Side-chain variants of a minibinder against a PIN domain-containing protein

The starting design is a 63-residue minibinder whose two helices and connecting loop lie against a PIN domain-containing protein from Alphaproteobacteria. All structures and binding effects described here are computed and would need confirming by experiment.

Target sequence: MRRLLLDTHILLGLLRRDFDLQFPAISKYFGVGDTIGFVSVATLWEIAIKSRLGKLDVGMALADVPANVKSGGLQILDIEVAHVLHAVDPESPTRDPFDRLLLAQCHVEGLKLVTVDRALVDHPLAFRP

Starting design: MTPRERRGFQLLHAYMSAAYEEMVAWRAAPGLGPDDENPDPKAWTFREYDDRFKVADALLAQQ

Predicted complex (target, then binder):
């Protein structure tokens, strides 16, 4: 059973329904086989913040994003104290606090991070398709 | 926003605050001059933290 946490870029691909075209190596693990996909509340907050700053167009009302995540078969992962307190090892290769928190959640919850970010793809907690 | 969602956002806000303090300390570290390049292109600038805190504070102020 693959337990995967999606970063913002991957999630947006799924919400815009061009995931198979953008991420063919990753897409084959979704919709078939033993995969459970998660989206962190931190990612939902990142989307809301960037949208309010005019830096992201989600293509739907922000209020509809959680329902669309769930209807896509993804589970929403809450933020817990254990996630906040965990020191990622090896440390996050970036100083982006959202990246660091997602890696911490992956460790605590037994997940692998789905990302195409070249800074993150080599981290042991990153999913290697 | 449900009480669980509010707690999650409060934890994220605390996490960002700690990251901000780490960034302040990192930029003030001996051996870094005012002209040193940021070696991590994904590191948030002070402006990016401020923008995000303003939005986060506004979201948390809603009932």
């Amino acid at each position: 059973m693959r337990r995967l946490l999606l970063d913002t870029h991957i999630l947006l691909g799924l919400l815009r329904r061009d995931f198979d075209l953008q991420f063919p190596a990753i897409s084959k693990y979704f919709g078939v086989g033993d995969t459970i996909g998660f989206v962190s509340v931190a990612t939902l907050w990142e989307i809301a913040i960037k949208s309010r700053l005019g830096k992201l167009d989600v293509g739907m009302a922000l209020a509809d994003v959680p329902a669309n995540v769930k209807s896509g078969g993804l589970q929403i992962l809450d933020i817990e104290v254990a996630h906040v307190l965990h020191a990622v090892d090896p440390e996050s290769p970036t100083r982006d606090p959202f990246d660091r928190l997602l890696l911490a959640q992956c460790h605590v919850e037994g997940l692998k991070l789905v990302t195409v970010d070249r800074a993150l793809v080599d981290h042991p907690l990153a999913f290697r398709p | 926003m449900t009480p669980r969602e509010r707690r999650g956002f409060q934890l994220l806000h605390a996490y960002m605050s700690a990251a901000y303090e780490e960034m302040v300390a990192w930029r003030a570290a001996p051996g870094l001059g005012p002209d040193d390049e940021n070696p991590d292109p994904k590191a948030w600038t002070f402006r990016e933290y401020d923008d995000r805190f303003k939005v986060a504070d506004a979201l948390l102020a809603q009932q």

On binder helix 1, F9, L11, L12, Y15 and M16 cover a largely nonpolar target surface that includes W45, I79, V84, P97 and F98, while binder R4 and E22 pair with target D78 and R100. The binder loop runs along target T94 to D99, and helix 2 rests on target W45, I49, R52 and L53. Each variant changes the binder and is compared with its parent, the best design up to that point.

The first variant is G8N/R52F. Binder G8 only grazes target I79, and binder R52 lies on target I49, near the like charges of K50 and K55. The pair is predicted to improve binding greatly and is carried forward. N8 contacts target V41 and hydrogen-bonds to D78 and the I79 backbone, F52 keeps the I49 contact, and binder M1 now reaches target W45. New hydrogen bonds and relief of charge repulsion may both contribute, but their shares cannot be separated.

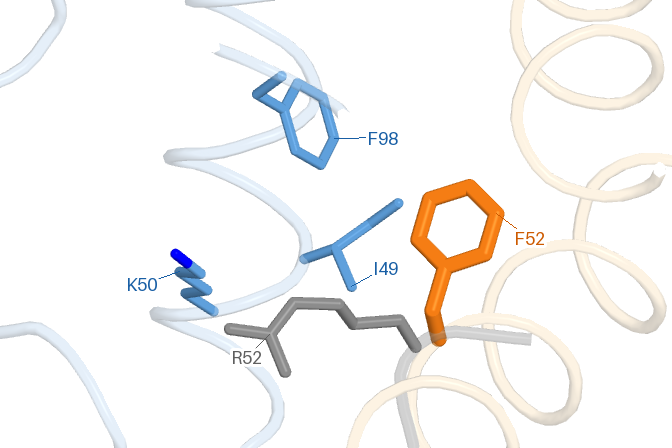
R52F beside target I49, K50 and F98, with the old side chain gray, the new one orange and target residues blue. Here and below, any dashes link polar atoms that lie close in one sampled model; some don't hold up in repeat predictions, and the text doesn't count them.

N8L replaces the asparagine that touches target V41 and bonds to D78 and the I79 backbone. Placed in the parent, it shifts predicted binding unfavorably and is set aside. Leucine keeps only a contact with D78. It is similar in size but has no amide, so the missing hydrogen bonds are the likely cost.

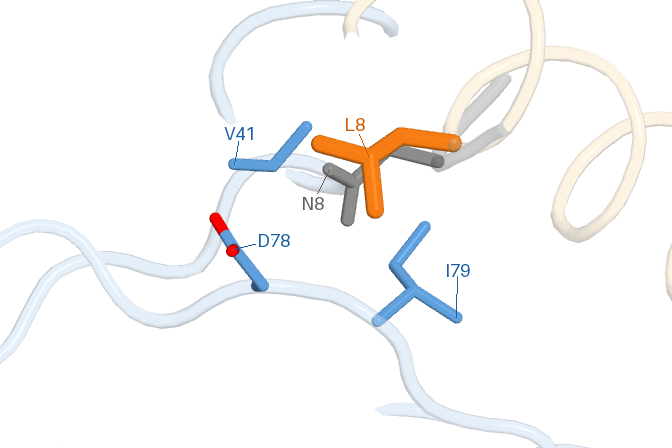
N8L with target V41, D78 and I79.

F52Y adds a hydroxyl to the ring resting on target I49. In its presence, modelled binding appears essentially unaffected, and F52 stays. Tyrosine touches target W45, I49 and F98 and hydrogen-bonds to W45, while binder M1 loses its own contact with that tryptophan. The extra contacts bring no clear benefit, perhaps because losses elsewhere offset them.

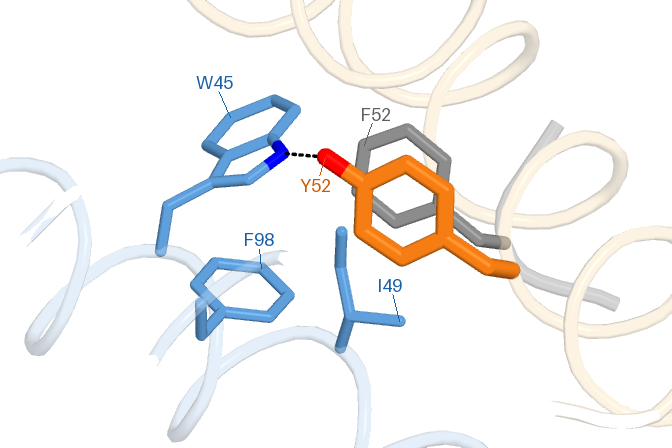
F52Y with target W45, I49 and F98.

N38D puts a negative charge on a loop residue that has no lasting contact with the target. The computed verdict is a gain, and D38 joins the parent. The aspartate forms a salt bridge with target R95, although binder A43 loses touch with that arginine. Because asparagine and aspartate are nearly the same shape, charge pairing is the probable reason.

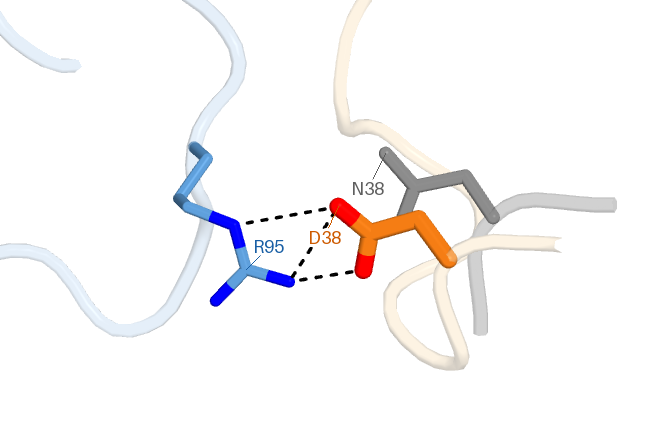
N38D with target R95.

W44S/F52M changes two aromatics, the loop tryptophan lying over target D96, P97 and F98 and the phenylalanine on target I49. The pair is predicted to impair binding severely, and neither change is kept. S44 makes no stable contact, whereas M52 touches both I49 and L53 of the target. Removal of the broad indole surface is a plausible cause, though neither change is tested alone.

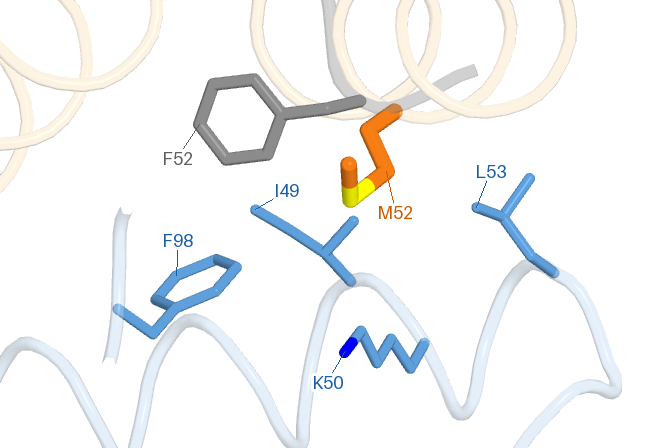
F52M with target I49, K50, L53 and F98.

L11E introduces an acid where leucine sits among target I79, E80, V81 and V84. It moves computed binding in an unfavorable direction, so the parent keeps L11. Glutamate retains only I79 and V81. A carboxylate is probably costly to strip of water in this mostly nonpolar patch, which also has an acid of its own.

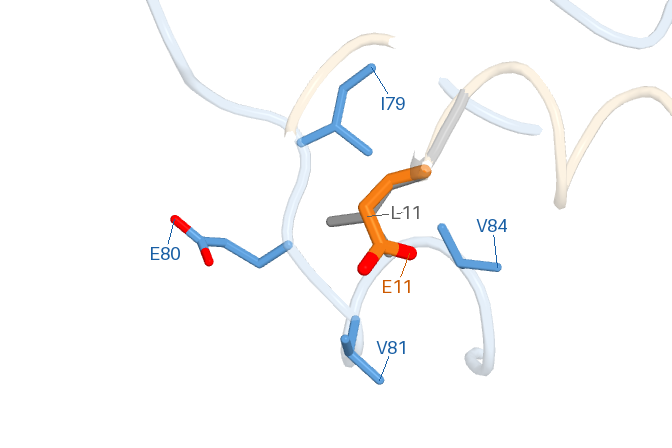
L11E with target I79, E80, V81 and V84.

N8F puts an aromatic ring in place of the amide bonded to target D78 and the I79 backbone. With this change, predicted binding is diminished, and N8 remains. Phenylalanine touches target V41, D78 and I79 but forms neither hydrogen bond. Together with N8L, this suggests that nonpolar contact here does not substitute for polar bonding.

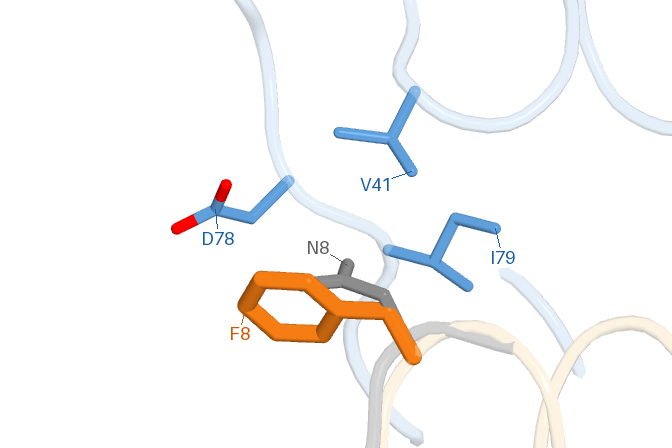
N8F with target V41, D78 and I79.

Y49D exchanges the helix 2 tyrosine lying against target P97 for a short acid. The prediction is a large loss, and the change is dropped. D49 has no persistent contact, and binder L12, K42 and W44 lose contacts with target F98, T94 and D96, respectively, although a few others form. The tyrosine may both cover the proline and support the surrounding interface.

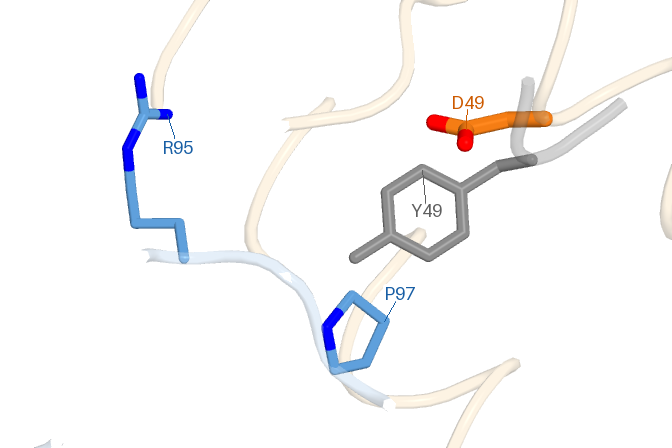
Y49D with target R95 and P97.

Y49W offers target P97 a larger aromatic in place of the same tyrosine. It appears to weaken binding in the model, so Y49 is retained. Tryptophan still touches P97, but binder Y15 no longer does. With both a smaller and a larger residue faring worse, the site seems to prefer a ring of tyrosine's dimensions.

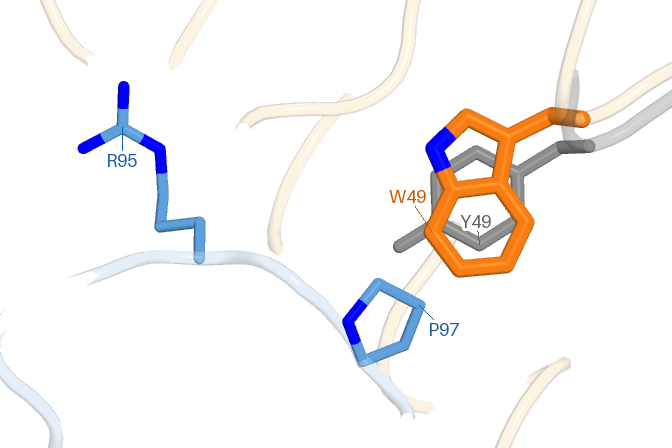
Y49W with target R95 and P97.

M1V shortens the binder's first side chain, which leans on target W45. Introduced into the parent, it shifts predicted binding for the worse and is not kept. Valine makes no sustained contact with the target, probably because its short, branched side chain lacks methionine's reach.

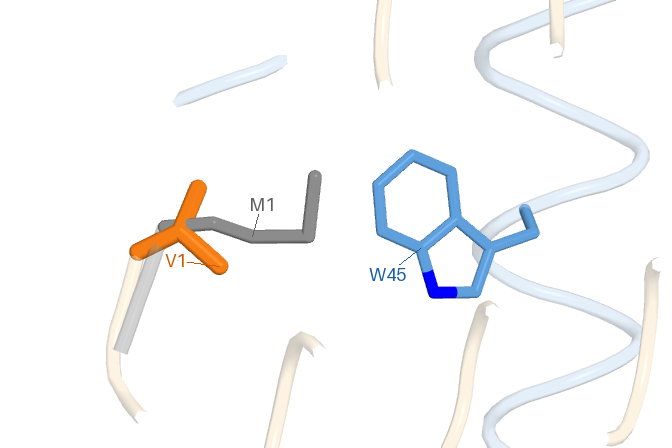
M1V with target W45.

L11I moves the branch point of the side chain touching target I79, E80, V81 and V84. Modelled binding is about the same in its presence, and the parent stands. Isoleucine keeps all of these but V81. Elsewhere, binder N8 loses its hydrogen bond to target D78, and binder Y15 gains one to the target P97 backbone. Set beside L11E, this suggests that aliphatic character matters more here than exact shape.

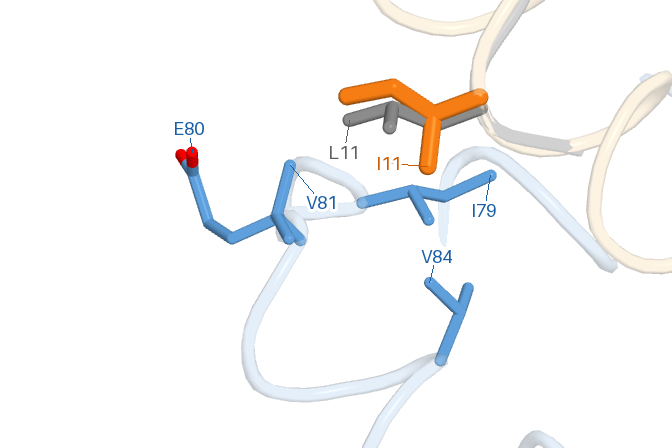
L11I with target I79, E80, V81 and V84.

W26R/K42N replaces the tryptophan on target R95 and the lysine that touches target T94 and D96 and forms salt bridges with D99 and D117. The computed result is roughly neutral, and the pair is not adopted. R26 still contacts R95, now bringing like charges together, and N42 only brushes the target. The contacts do not explain why losing two salt bridges costs so little.

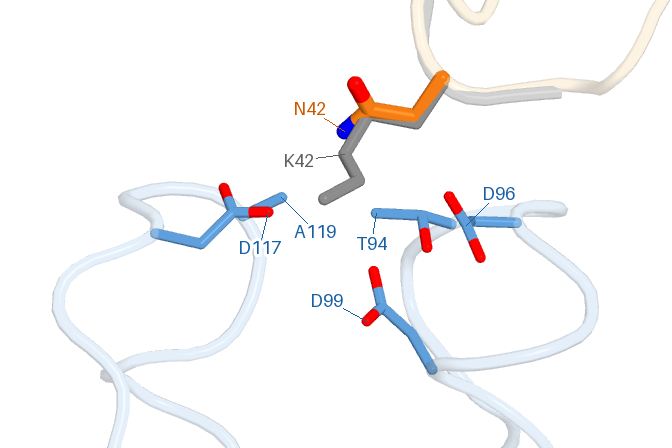
K42N with target T94, D96, D99, D117 and A119.

M1W places a bulky indole where methionine meets target W45. It is expected to impair binding greatly and is discarded. The new tryptophan also contacts W45, and binder A43 regains target R95, so the contacts leave the loss unexplained. A rigid ring may fit this end of the chain less readily than a flexible side chain.

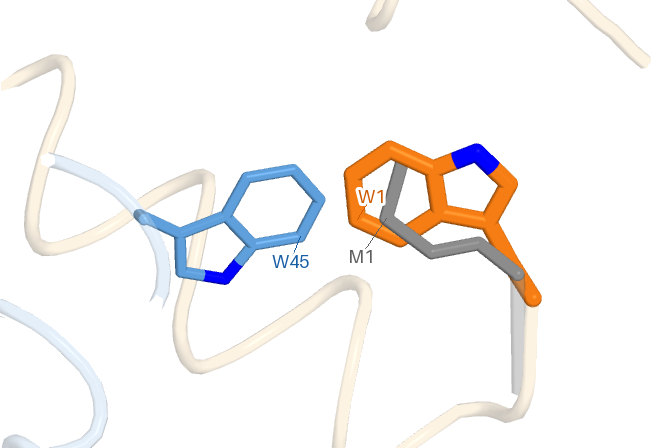
M1W with target W45.

E48K reverses the charge of a helix 2 residue that only skims target K55. In the parent, it shifts predicted binding sharply downward, and E48 stays. K48 forms salt bridges with target E46 and D96 but lies near the positive target K50. The binder's placement also moves, separating binder F9, L12 and D38 from target I49, F98 and R95, respectively. The new pairs seem to come at the expense of the wider fit.

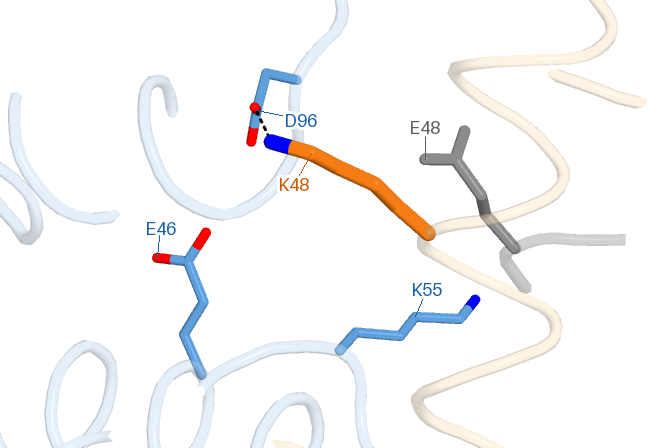
E48K with target E46, K55 and D96.

M1Y substitutes a phenol ring for the methionine on target W45. With tyrosine present, computed binding appears reduced, so M1 is kept. The W45 contact survives, and no lost interaction accounts for the result. Taken with valine and tryptophan, it suggests a preference for a long, slender, flexible side chain.

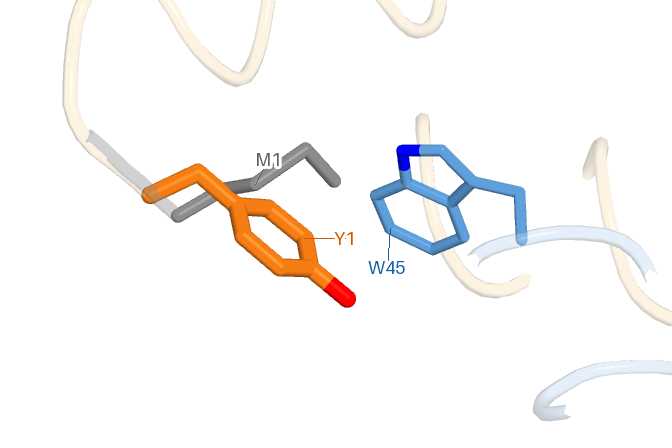
M1Y with target W45.

P39Q/E48Y changes a loop proline and a helix 2 glutamate that make only glancing contact with target R95 and K55, respectively. The modelled verdict is a large loss, and both are left behind. Q39 has no regular partner, while Y48 contacts target K50, P97 and F98. In the loop, binder D38 loses its salt bridge to target R95, and binder D40 loses its hold on target T94 and the R95 backbone. Either the loss of proline's rigidity or the added ring could have disturbed the loop.

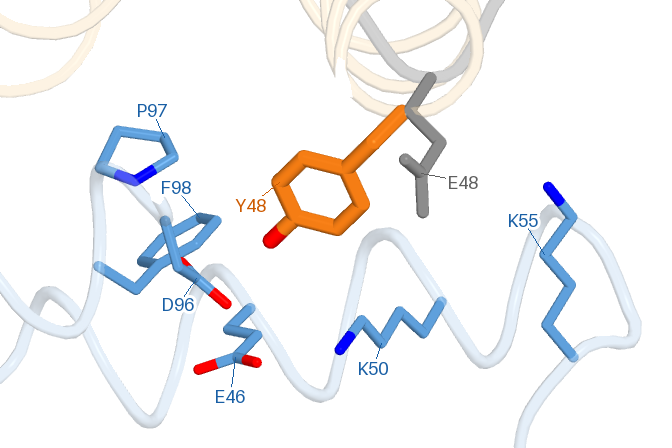
E48Y with target E46, K50, K55, D96, P97 and F98.

D51E lengthens by one methylene an acid that, in the parent, touches target L53 and pairs with K55. It is predicted to improve binding and is carried forward. E51 forms its salt bridge with target R52 instead and lies against I49, R52 and L53, while binder W44 gains target I49. The longer chain probably lets one residue combine charge pairing with broader nonpolar contact.

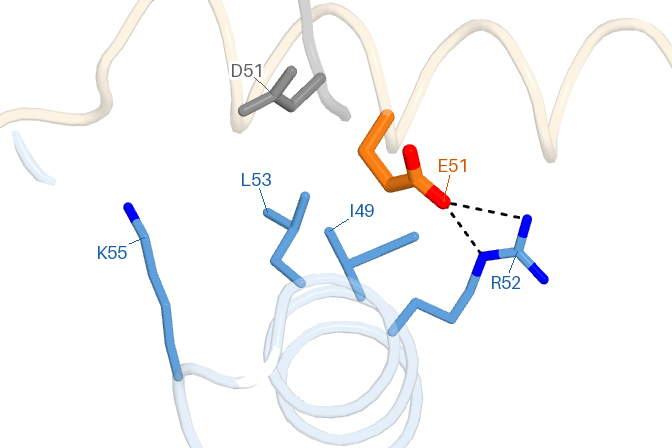
D51E with target I49, R52, L53 and K55.

R47E reverses the charge of a helix 2 residue resting on target L53. Added to the parent, it shifts predicted binding favorably and is kept. E47 preserves the L53 contact and forms a salt bridge with target K55, the former partner of binder D51. An acid likely suits this basic stretch of the target better than another positive charge.

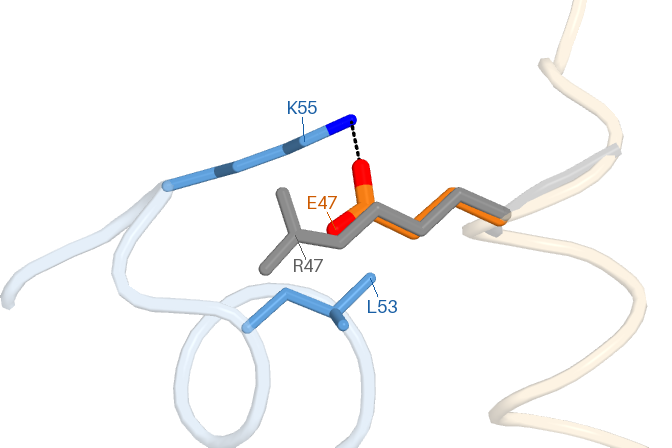
R47E with target L53 and K55.

The best design of the series is G8N/N38D/R47E/D51E/R52F. Its predicted binding is far better than that of the starting design, and its interface is modelled with confidence.

Final design: MTPRERRNFQLLHAYMSAAYEEMVAWRAAPGLGPDDEDPDPKAWTFEEYDEFFKVADALLAQQ

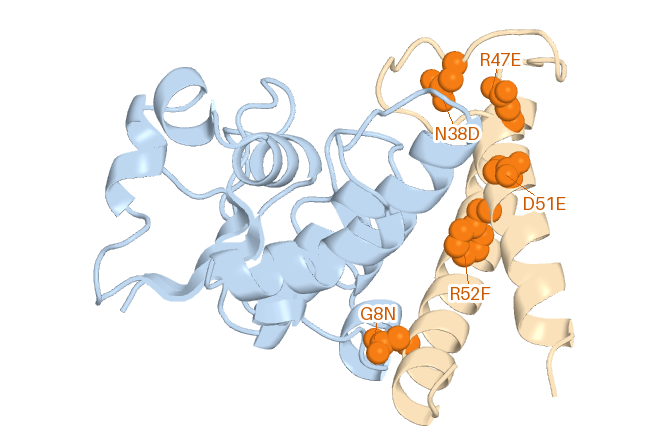
The whole final complex, with the target pale blue, the binder pale orange and side chains that differ from the start as orange spheres.

The predictions favor a binder with a nonpolar center and well-matched polar groups around it. On helix 1, they favor leucine or isoleucine at position 11 against target I79 and V84, and asparagine at position 8 to bond with target D78 and the I79 backbone. Binder F9, L12, Y15 and M16 supply much of the remaining nonpolar contact, though they are not varied. Methionine is preferred at binder position 1 beside target W45, tyrosine at 49 on target P97, and phenylalanine or tyrosine at 52 on target I49. Binder W44 over target D96 to F98 also looks worth keeping, on the evidence of a paired change.

Around this center, the predictions favor acids facing the target's basic residues: binder D38 with R95, E47 with K55 and E51 with R52. Binder E48 also pairs with target K55 in the final design. They disfavor acids at binder positions 11 and 49, nonpolar replacements at 8, valine or aromatics at 1, and a larger ring at 49. They also weigh against variants such as E48K and P39Q/E48Y, which gain local contacts while loosening the loop's salt bridge to target R95.